# Fitting a minibinder to a bacterial cytidylyltransferase

A phenylalanine on a loop marks this site on 2-C-methyl-D-erythritol 4-phosphate cytidylyltransferase from Bacillaceae. Beside it runs a helix with acidic residues at one end, leucines in the middle and alanines at the other end. The binder is a 63-residue protein with three helices.

Target sequence: MHYQAIVLAAGQGKRMQAGHNKQFLTIGQKPLIVHTLNVFDQDPWCASITLVVSKSDRELMQQLLAAQKWTKPINLTEGGSERQESVLMGLEALPDKSGIIFIHDGARPFVTIERLHALAEACLEHRGAILAVPVTDTIKLRRGNRLETMDRGLLWAAQTPQAFDYQLIYDAHVSAKVDGVLGTDDASLVERLDQDVFIVEGSYDNMKLTTPEDLYKAEAFLNGK

Starting binder: DEEELINKFYVVKYIFYEFVKQGNYDKAEKLIKKYIKKFEKEGLDEEYIEVLKNLLKFVQSLK

All structures and outcomes here are computed predictions, with no laboratory measurement behind them. Each trial makes replacements in the current lead, the best binder so far, and is judged against it.

## The first helix and its surroundings

Problem: Trial 1 combines E3N, Y10F, I15G and E18D. Binder E3 forms a salt bridge with target K22, Y10 grazes target T26, I15 rests on target Q63, L64 and A67, and E18 meets target A67. What happens?

Solution: The set is expected to hurt greatly, and the binder can no longer be placed reliably. Glycine removes a hydrophobic side chain and tends to loosen helices, so I15G is a plausible cause, though it is not isolated.

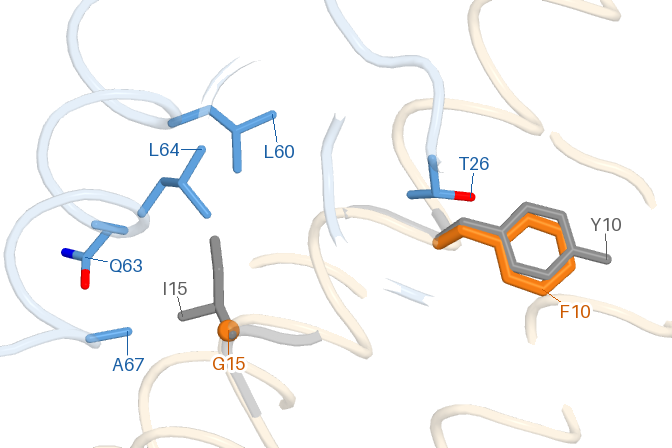
Y10F and I15G, overlaid on the earlier design's pose, with old side chains gray, new ones orange, and target T26, L60, Q63, L64 and A67 blue. In every panel, a dashed line is a polar contact in that particular model; the description keeps to bonds found in a majority of the models.

Problem: Binder V12 only brushes target L60. How does V12T fare in trial 2?

Solution: It is expected to be a weaker binder. T12 keeps the light contact, and binder Y35 gains a hydrogen bond to the backbone of target L60. These contacts do not explain the loss; perhaps the position prefers a nonpolar side chain.

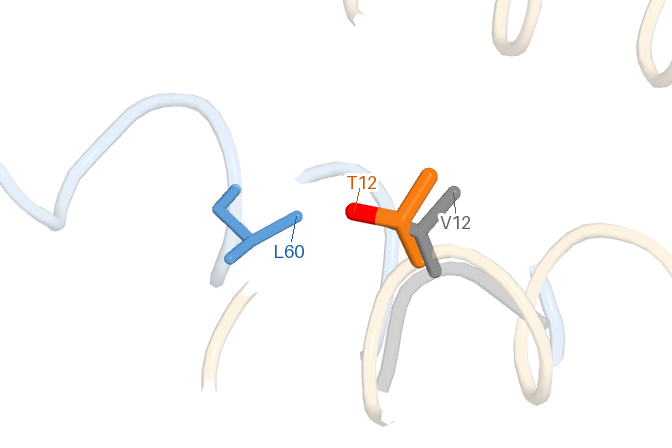
V12T beside target L60.

Problem: Binder E18 lies against target A67. What does E18M do in trial 3?

Solution: It is expected to make little difference. M18 also rests on target A67, while binder Y14 loses its hydrogen bond to target Q68. The alanine probably accepts the carbon stem of either side chain.

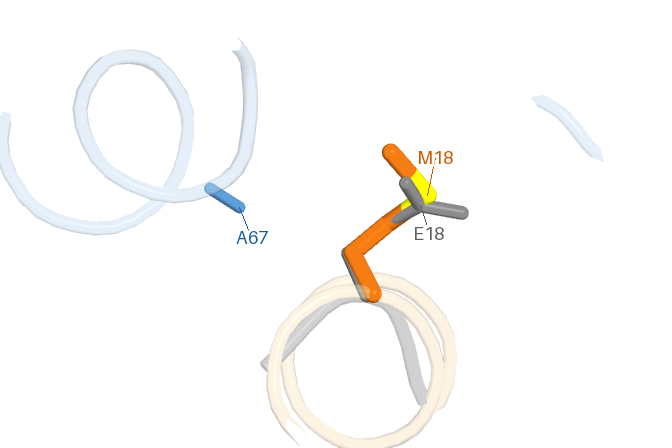
E18M beside target A67.

Problem: Binder E4 sits near the like charge of target D57. What follows from shortening it with E4D in trial 4?

Solution: Predicted binding stays about the same. D4 is clear of target D57 and skims target H20 and N21, which suggests that the repulsion costs little.

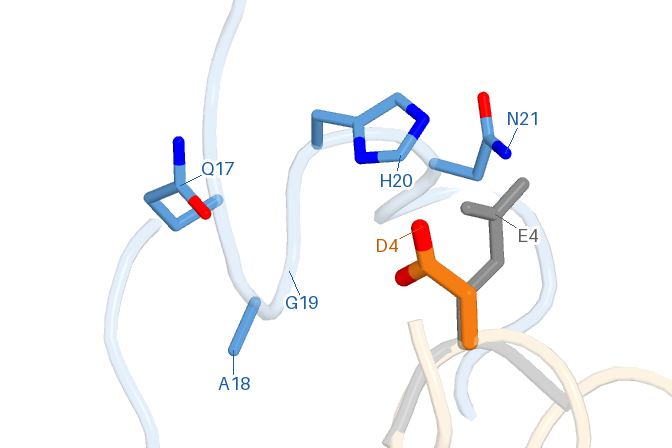
E4D near target residues Q17 through N21.

Problem: Binder F19 covers target A66 and A67. How does trial 5, F19L, compare?

Solution: This replacement is expected to hurt. L19 has no lasting contact with the target, although binder V11 gains one with target L64. Leucine seems to lack the ring's reach toward the alanines.

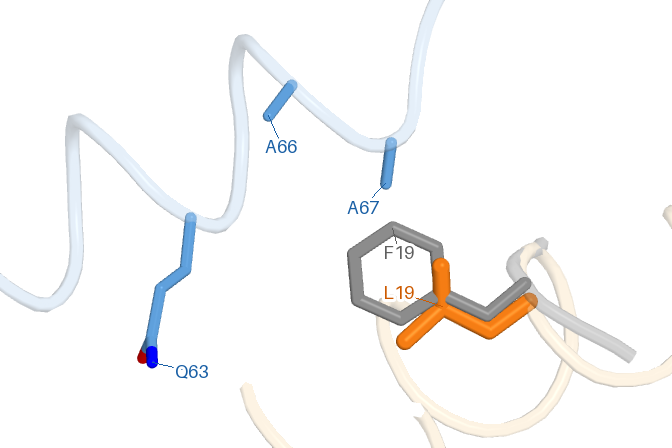
F19L with target Q63, A66 and A67.

Problem: Trial 6 makes I15D, where the isoleucine sits against target Q63, L64 and A67. What is the effect?

Solution: A far weaker binder is expected, with no dependable placement on the target. Aspartate probably fits poorly because it swaps a hydrophobic contact for a charge beside a leucine.

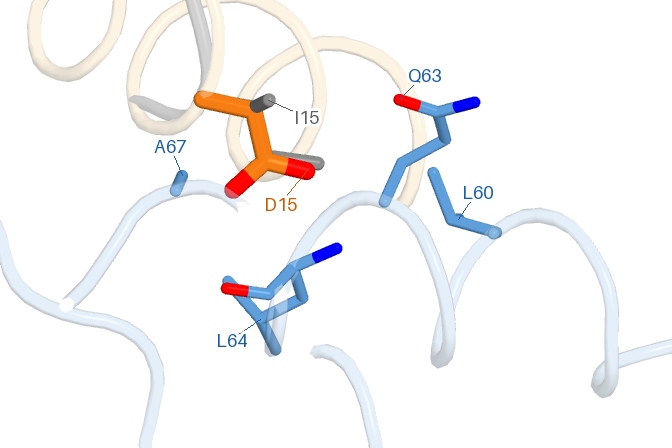
I15D, overlaid on the earlier design's pose, with target L60, Q63, L64 and A67.

Problem: Binder N54, on the third helix, has no regular contact with the target. What does N54K do in trial 7?

Solution: It is expected to help, and this variant becomes the current lead. K54 makes no regular contact either, so the interface offers no direct explanation. Lysine's greater liking for helices, or its charge, may contribute.

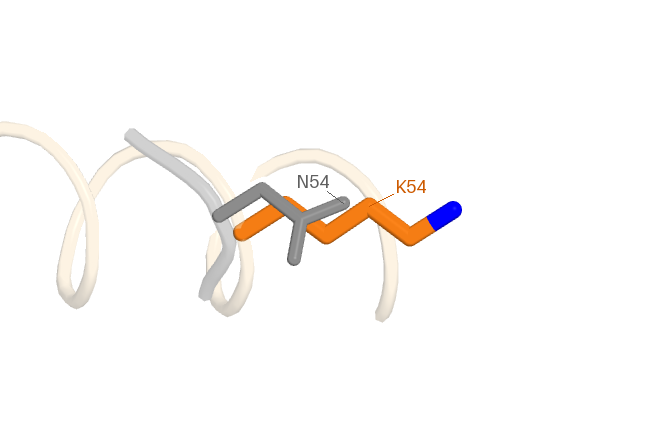
N54K, with no target residue near enough to draw.

## The middle of the interface

Problem: Trial 8 pairs V11E with Y14I. Binder V11 nestles among target F24, P31 and L60, while Y14 lies along target K30, P31 and L64. How does the pair fare?

Solution: It is expected to hurt badly, leaving no reliable bound arrangement. A charge in a hydrophobic patch and the loss of a broad aromatic ring could each be responsible.

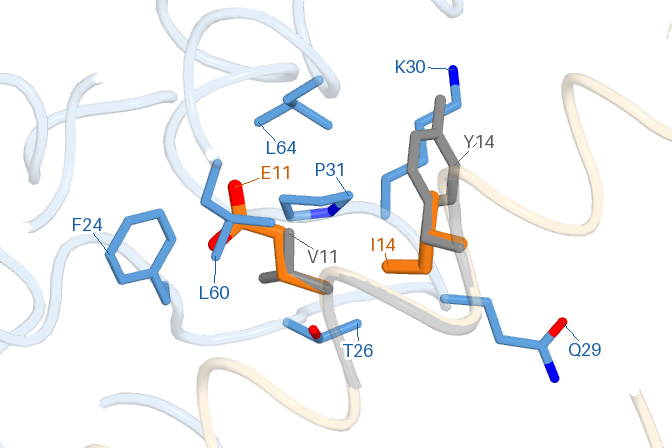
V11E and Y14I, overlaid on the earlier design's pose, with target residues including F24, K30, P31, L60 and L64.

Problem: In the current lead, Y14 touches target K30, P31 and L64, and I15 touches target Q63 and L64. What comes of Y14E with I15A in trial 9?

Solution: The variant is expected to be a much weaker binder, and its position on the target is uncertain. Both replacements likely strip nonpolar cover from target L64, but their shares cannot be separated.

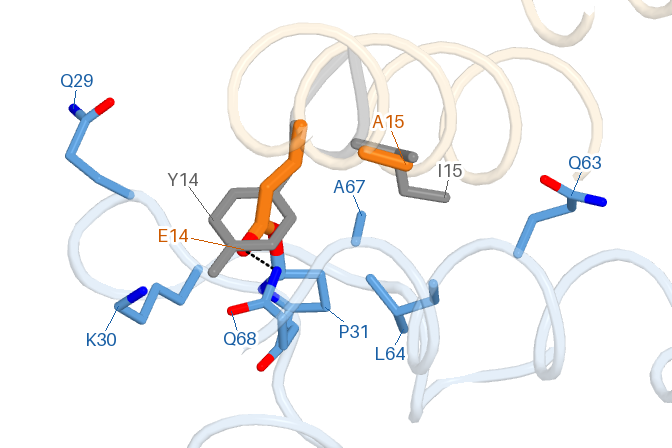
Y14E and I15A with target residues including K30, P31, Q63 and L64.

Problem: Trial 10 makes D1Q, I15T, K34I and Y35A. Binder D1 grazes target H20, and I15 meets target Q63 and L64. On the binder's second helix, K34 forms a salt bridge with target E59 and Y35 rests on target L60. What results?

Solution: Together they are expected to hurt severely. Q1 and A35 are out of steady contact, T15 keeps the same partners, and I34 touches target E59 without a salt bridge. Lost packing, lost charge pairing and a more polar position 15 may all contribute.

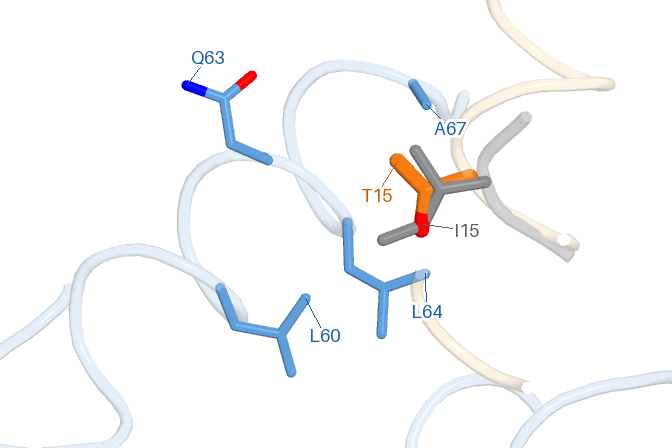
I15T with target L60, Q63, L64 and A67.

Problem: Trial 11 combines D1E, N7S, V11I and F19L. Binder D1 brushes target H20, N7 rests on target F24, V11 meets target F24, P31 and L60, and F19 reaches target A67. How does this compare?

Solution: A much weaker binder is expected. It shifts on the target: E1 and L19 make no lasting contact, S7 just reaches target L25, and I11 trades target F24 for L64. Binder L31 leaves target Q63, which gains a hydrogen bond from binder Y35. Slipping off the target's phenylalanine may add to the cost already seen for F19L.

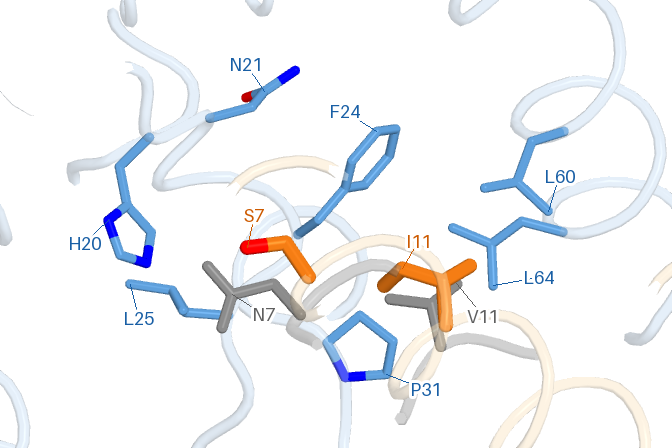
V11I and N7S with target residues including F24, L25, P31, L60 and L64.

Problem: Trial 12 makes V11A alone, trimming the side chain that meets target F24, P31 and L60. What happens?

Solution: Little change is expected, and the current lead keeps its valine. A11 touches only target F24, while binder N7 moves from target F24 to L25. The valine's extra bulk appears dispensable.

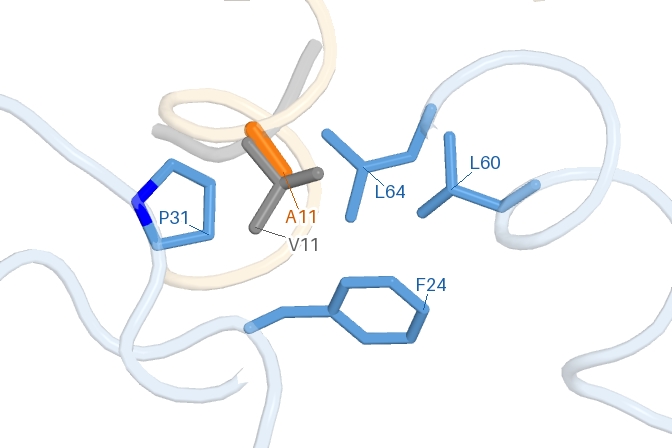
V11A with target F24, P31, L60 and L64.

Problem: Binder Y35 leans on target L60, while E47, on the third helix, has no regular partner in the target. What do Y35F and E47K do in trial 13?

Solution: The pair is expected to help, and both join N54K in the current lead. F35 stays on target L60, and K47 still has no partner. Dropping a hydroxyl beside a leucine may be favorable, but the charge reversal could matter just as much.

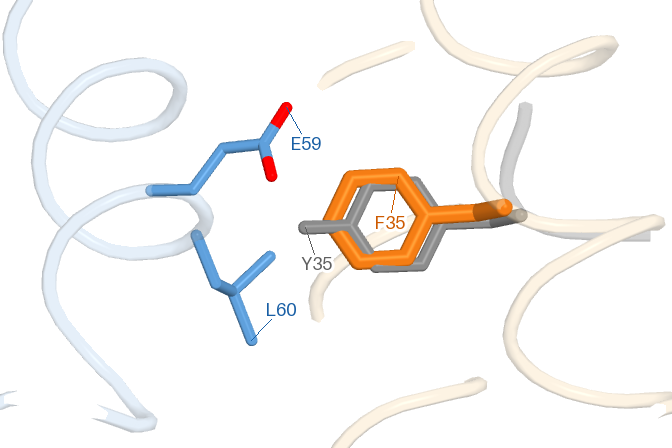
Y35F beside target E59 and L60.

Problem: Trial 14 makes V11A in this current lead, where V11 still meets target F24, P31 and L60. What is the outcome?

Solution: The variant is expected to be a stronger binder, so V11A is carried forward. A11 again touches only target F24. Binder E3 gains a salt bridge with target K22 and N7 reaches target L25, while E4 leaves target N21 and Y14 loses its hydrogen bond to target Q68. Alanine may let the helix settle differently, but given trial 12, any benefit seems to depend on the surrounding sequence.

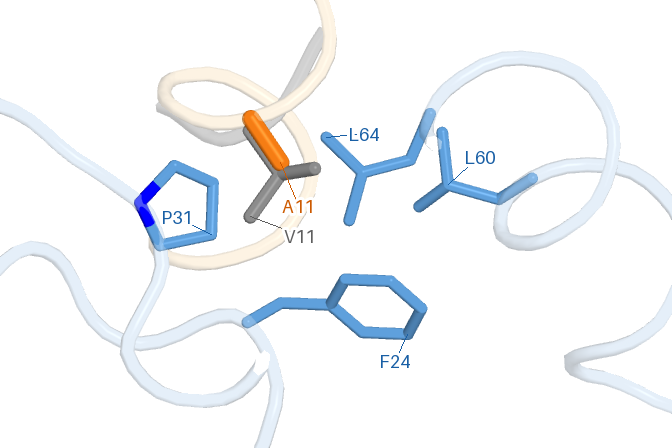
V11A among target F24, P31, L60 and L64.

## The charged rim

Problem: Binder K8 lies across target F24 and L60 and forms a salt bridge with target D57, while Y10 skims target T26. How do K8L and Y10A fare in trial 15?

Solution: They are expected to hurt greatly. L8 touches target N21 and F24, and A10 has no lasting contact. The salt bridges to target D57 and K22 disappear, and binder Y14 leaves target L64. Binder E4 moves away from target D57 and gains a backbone hydrogen bond with target N21, and I15 reaches target L60. Lysine's nonpolar stem and charged tip probably suit this spot, although Y10A may share the blame.

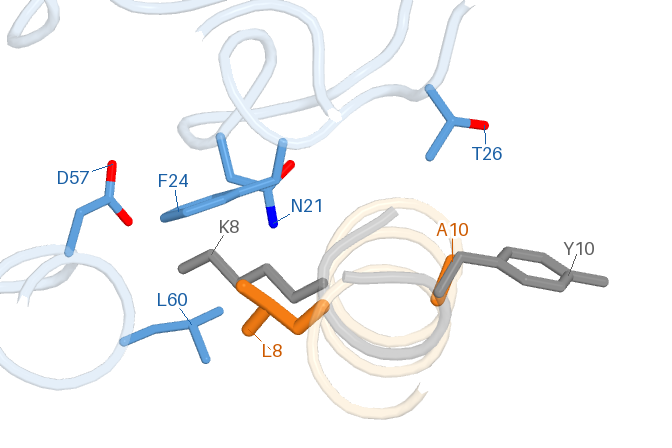
K8L and Y10A with target N21, F24, T26, D57 and L60.

Problem: In the current lead, E4 lies near the negative charge of target D57. What does E4D do in trial 16?

Solution: It is expected neither to help nor to hurt, so E4 stays. D4 lightly touches target G19 and N21, again suggesting that the like charges matter little.

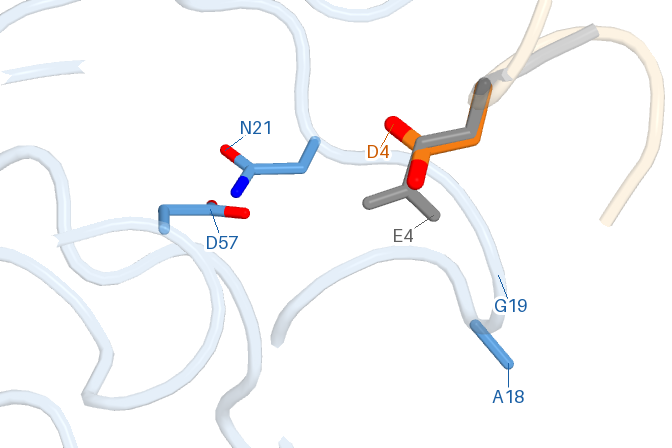
E4D with target A18, G19, N21 and D57.

Problem: Trial 17 makes D1S, F16K, E18M and K34T. Binder D1 grazes target A18 and G19, F16 has no regular target contact, E18 meets target A67, and K34 forms a salt bridge with target E59. What follows?

Solution: This variant is expected to be a stronger binder and becomes the current lead. S1 and K16 have no steady partners, M18 stays on target A67, and T34 only brushes target E59, against which binder F35 now rests. The contacts do not clearly explain the gain, and no single replacement can take the credit; E18M alone is neutral in trial 3.

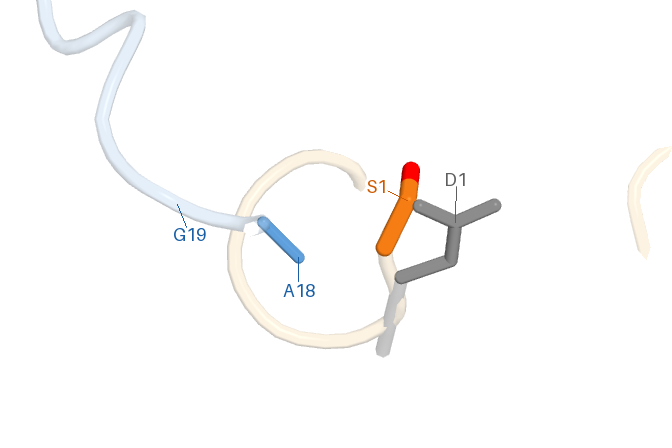
D1S near target A18 and G19.

## The whole interface

The best design comes from trial 17 and carries D1S, V11A, F16K, E18M, K34T, Y35F, E47K and N54K. It is expected to be a far stronger binder than the start, and its interface is predicted with confidence.

Final binder: SEEELINKFYAVKYIKYMFVKQGNYDKAEKLIKTFIKKFEKEGLDEKYIEVLKKLLKFVQSLK

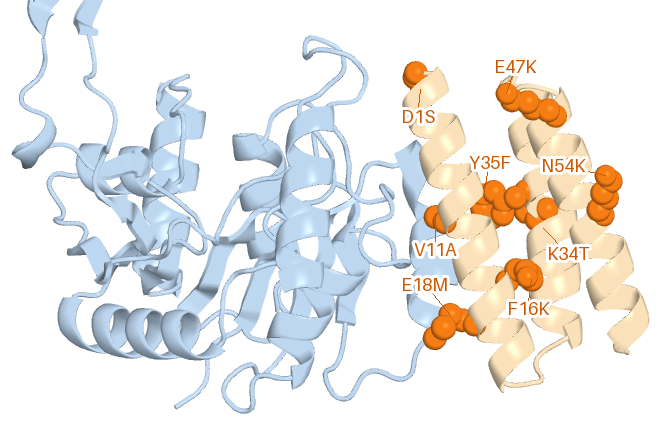
The final complex, with the target pale blue, the binder pale orange and side chains that differ from the start as orange spheres.

The predictions favor a first helix that presents a largely nonpolar face. Binder position 15 suits a hydrophobic side chain against target Q63 and L64, and position 19 does better with phenylalanine than leucine over target A66 and A67. Position 11 suits a small nonpolar residue beside target F24, with alanine matching or beating valine. Three more binder residues appear worth keeping, though these positions change only in combinations: Y14 across target K30, P31 and L64, F35 on target L60, and K8 reaching over target F24 to D57.

Around this core, the modelled binder pairs E3 with target K22 and K38 with target E59, rests N7 on target F24 and L25, and hydrogen-bonds Q22 to the backbone of target A67. Binder positions 4 and 18 allow some variation, the salt bridge from position 34 can be spared, and lysine at 54 is expected to help from outside the interface. The predictions argue against aspartate at 15 and threonine at 12 and, less directly, against acidic residues at 11 or 14 and very small ones at 15 or 35.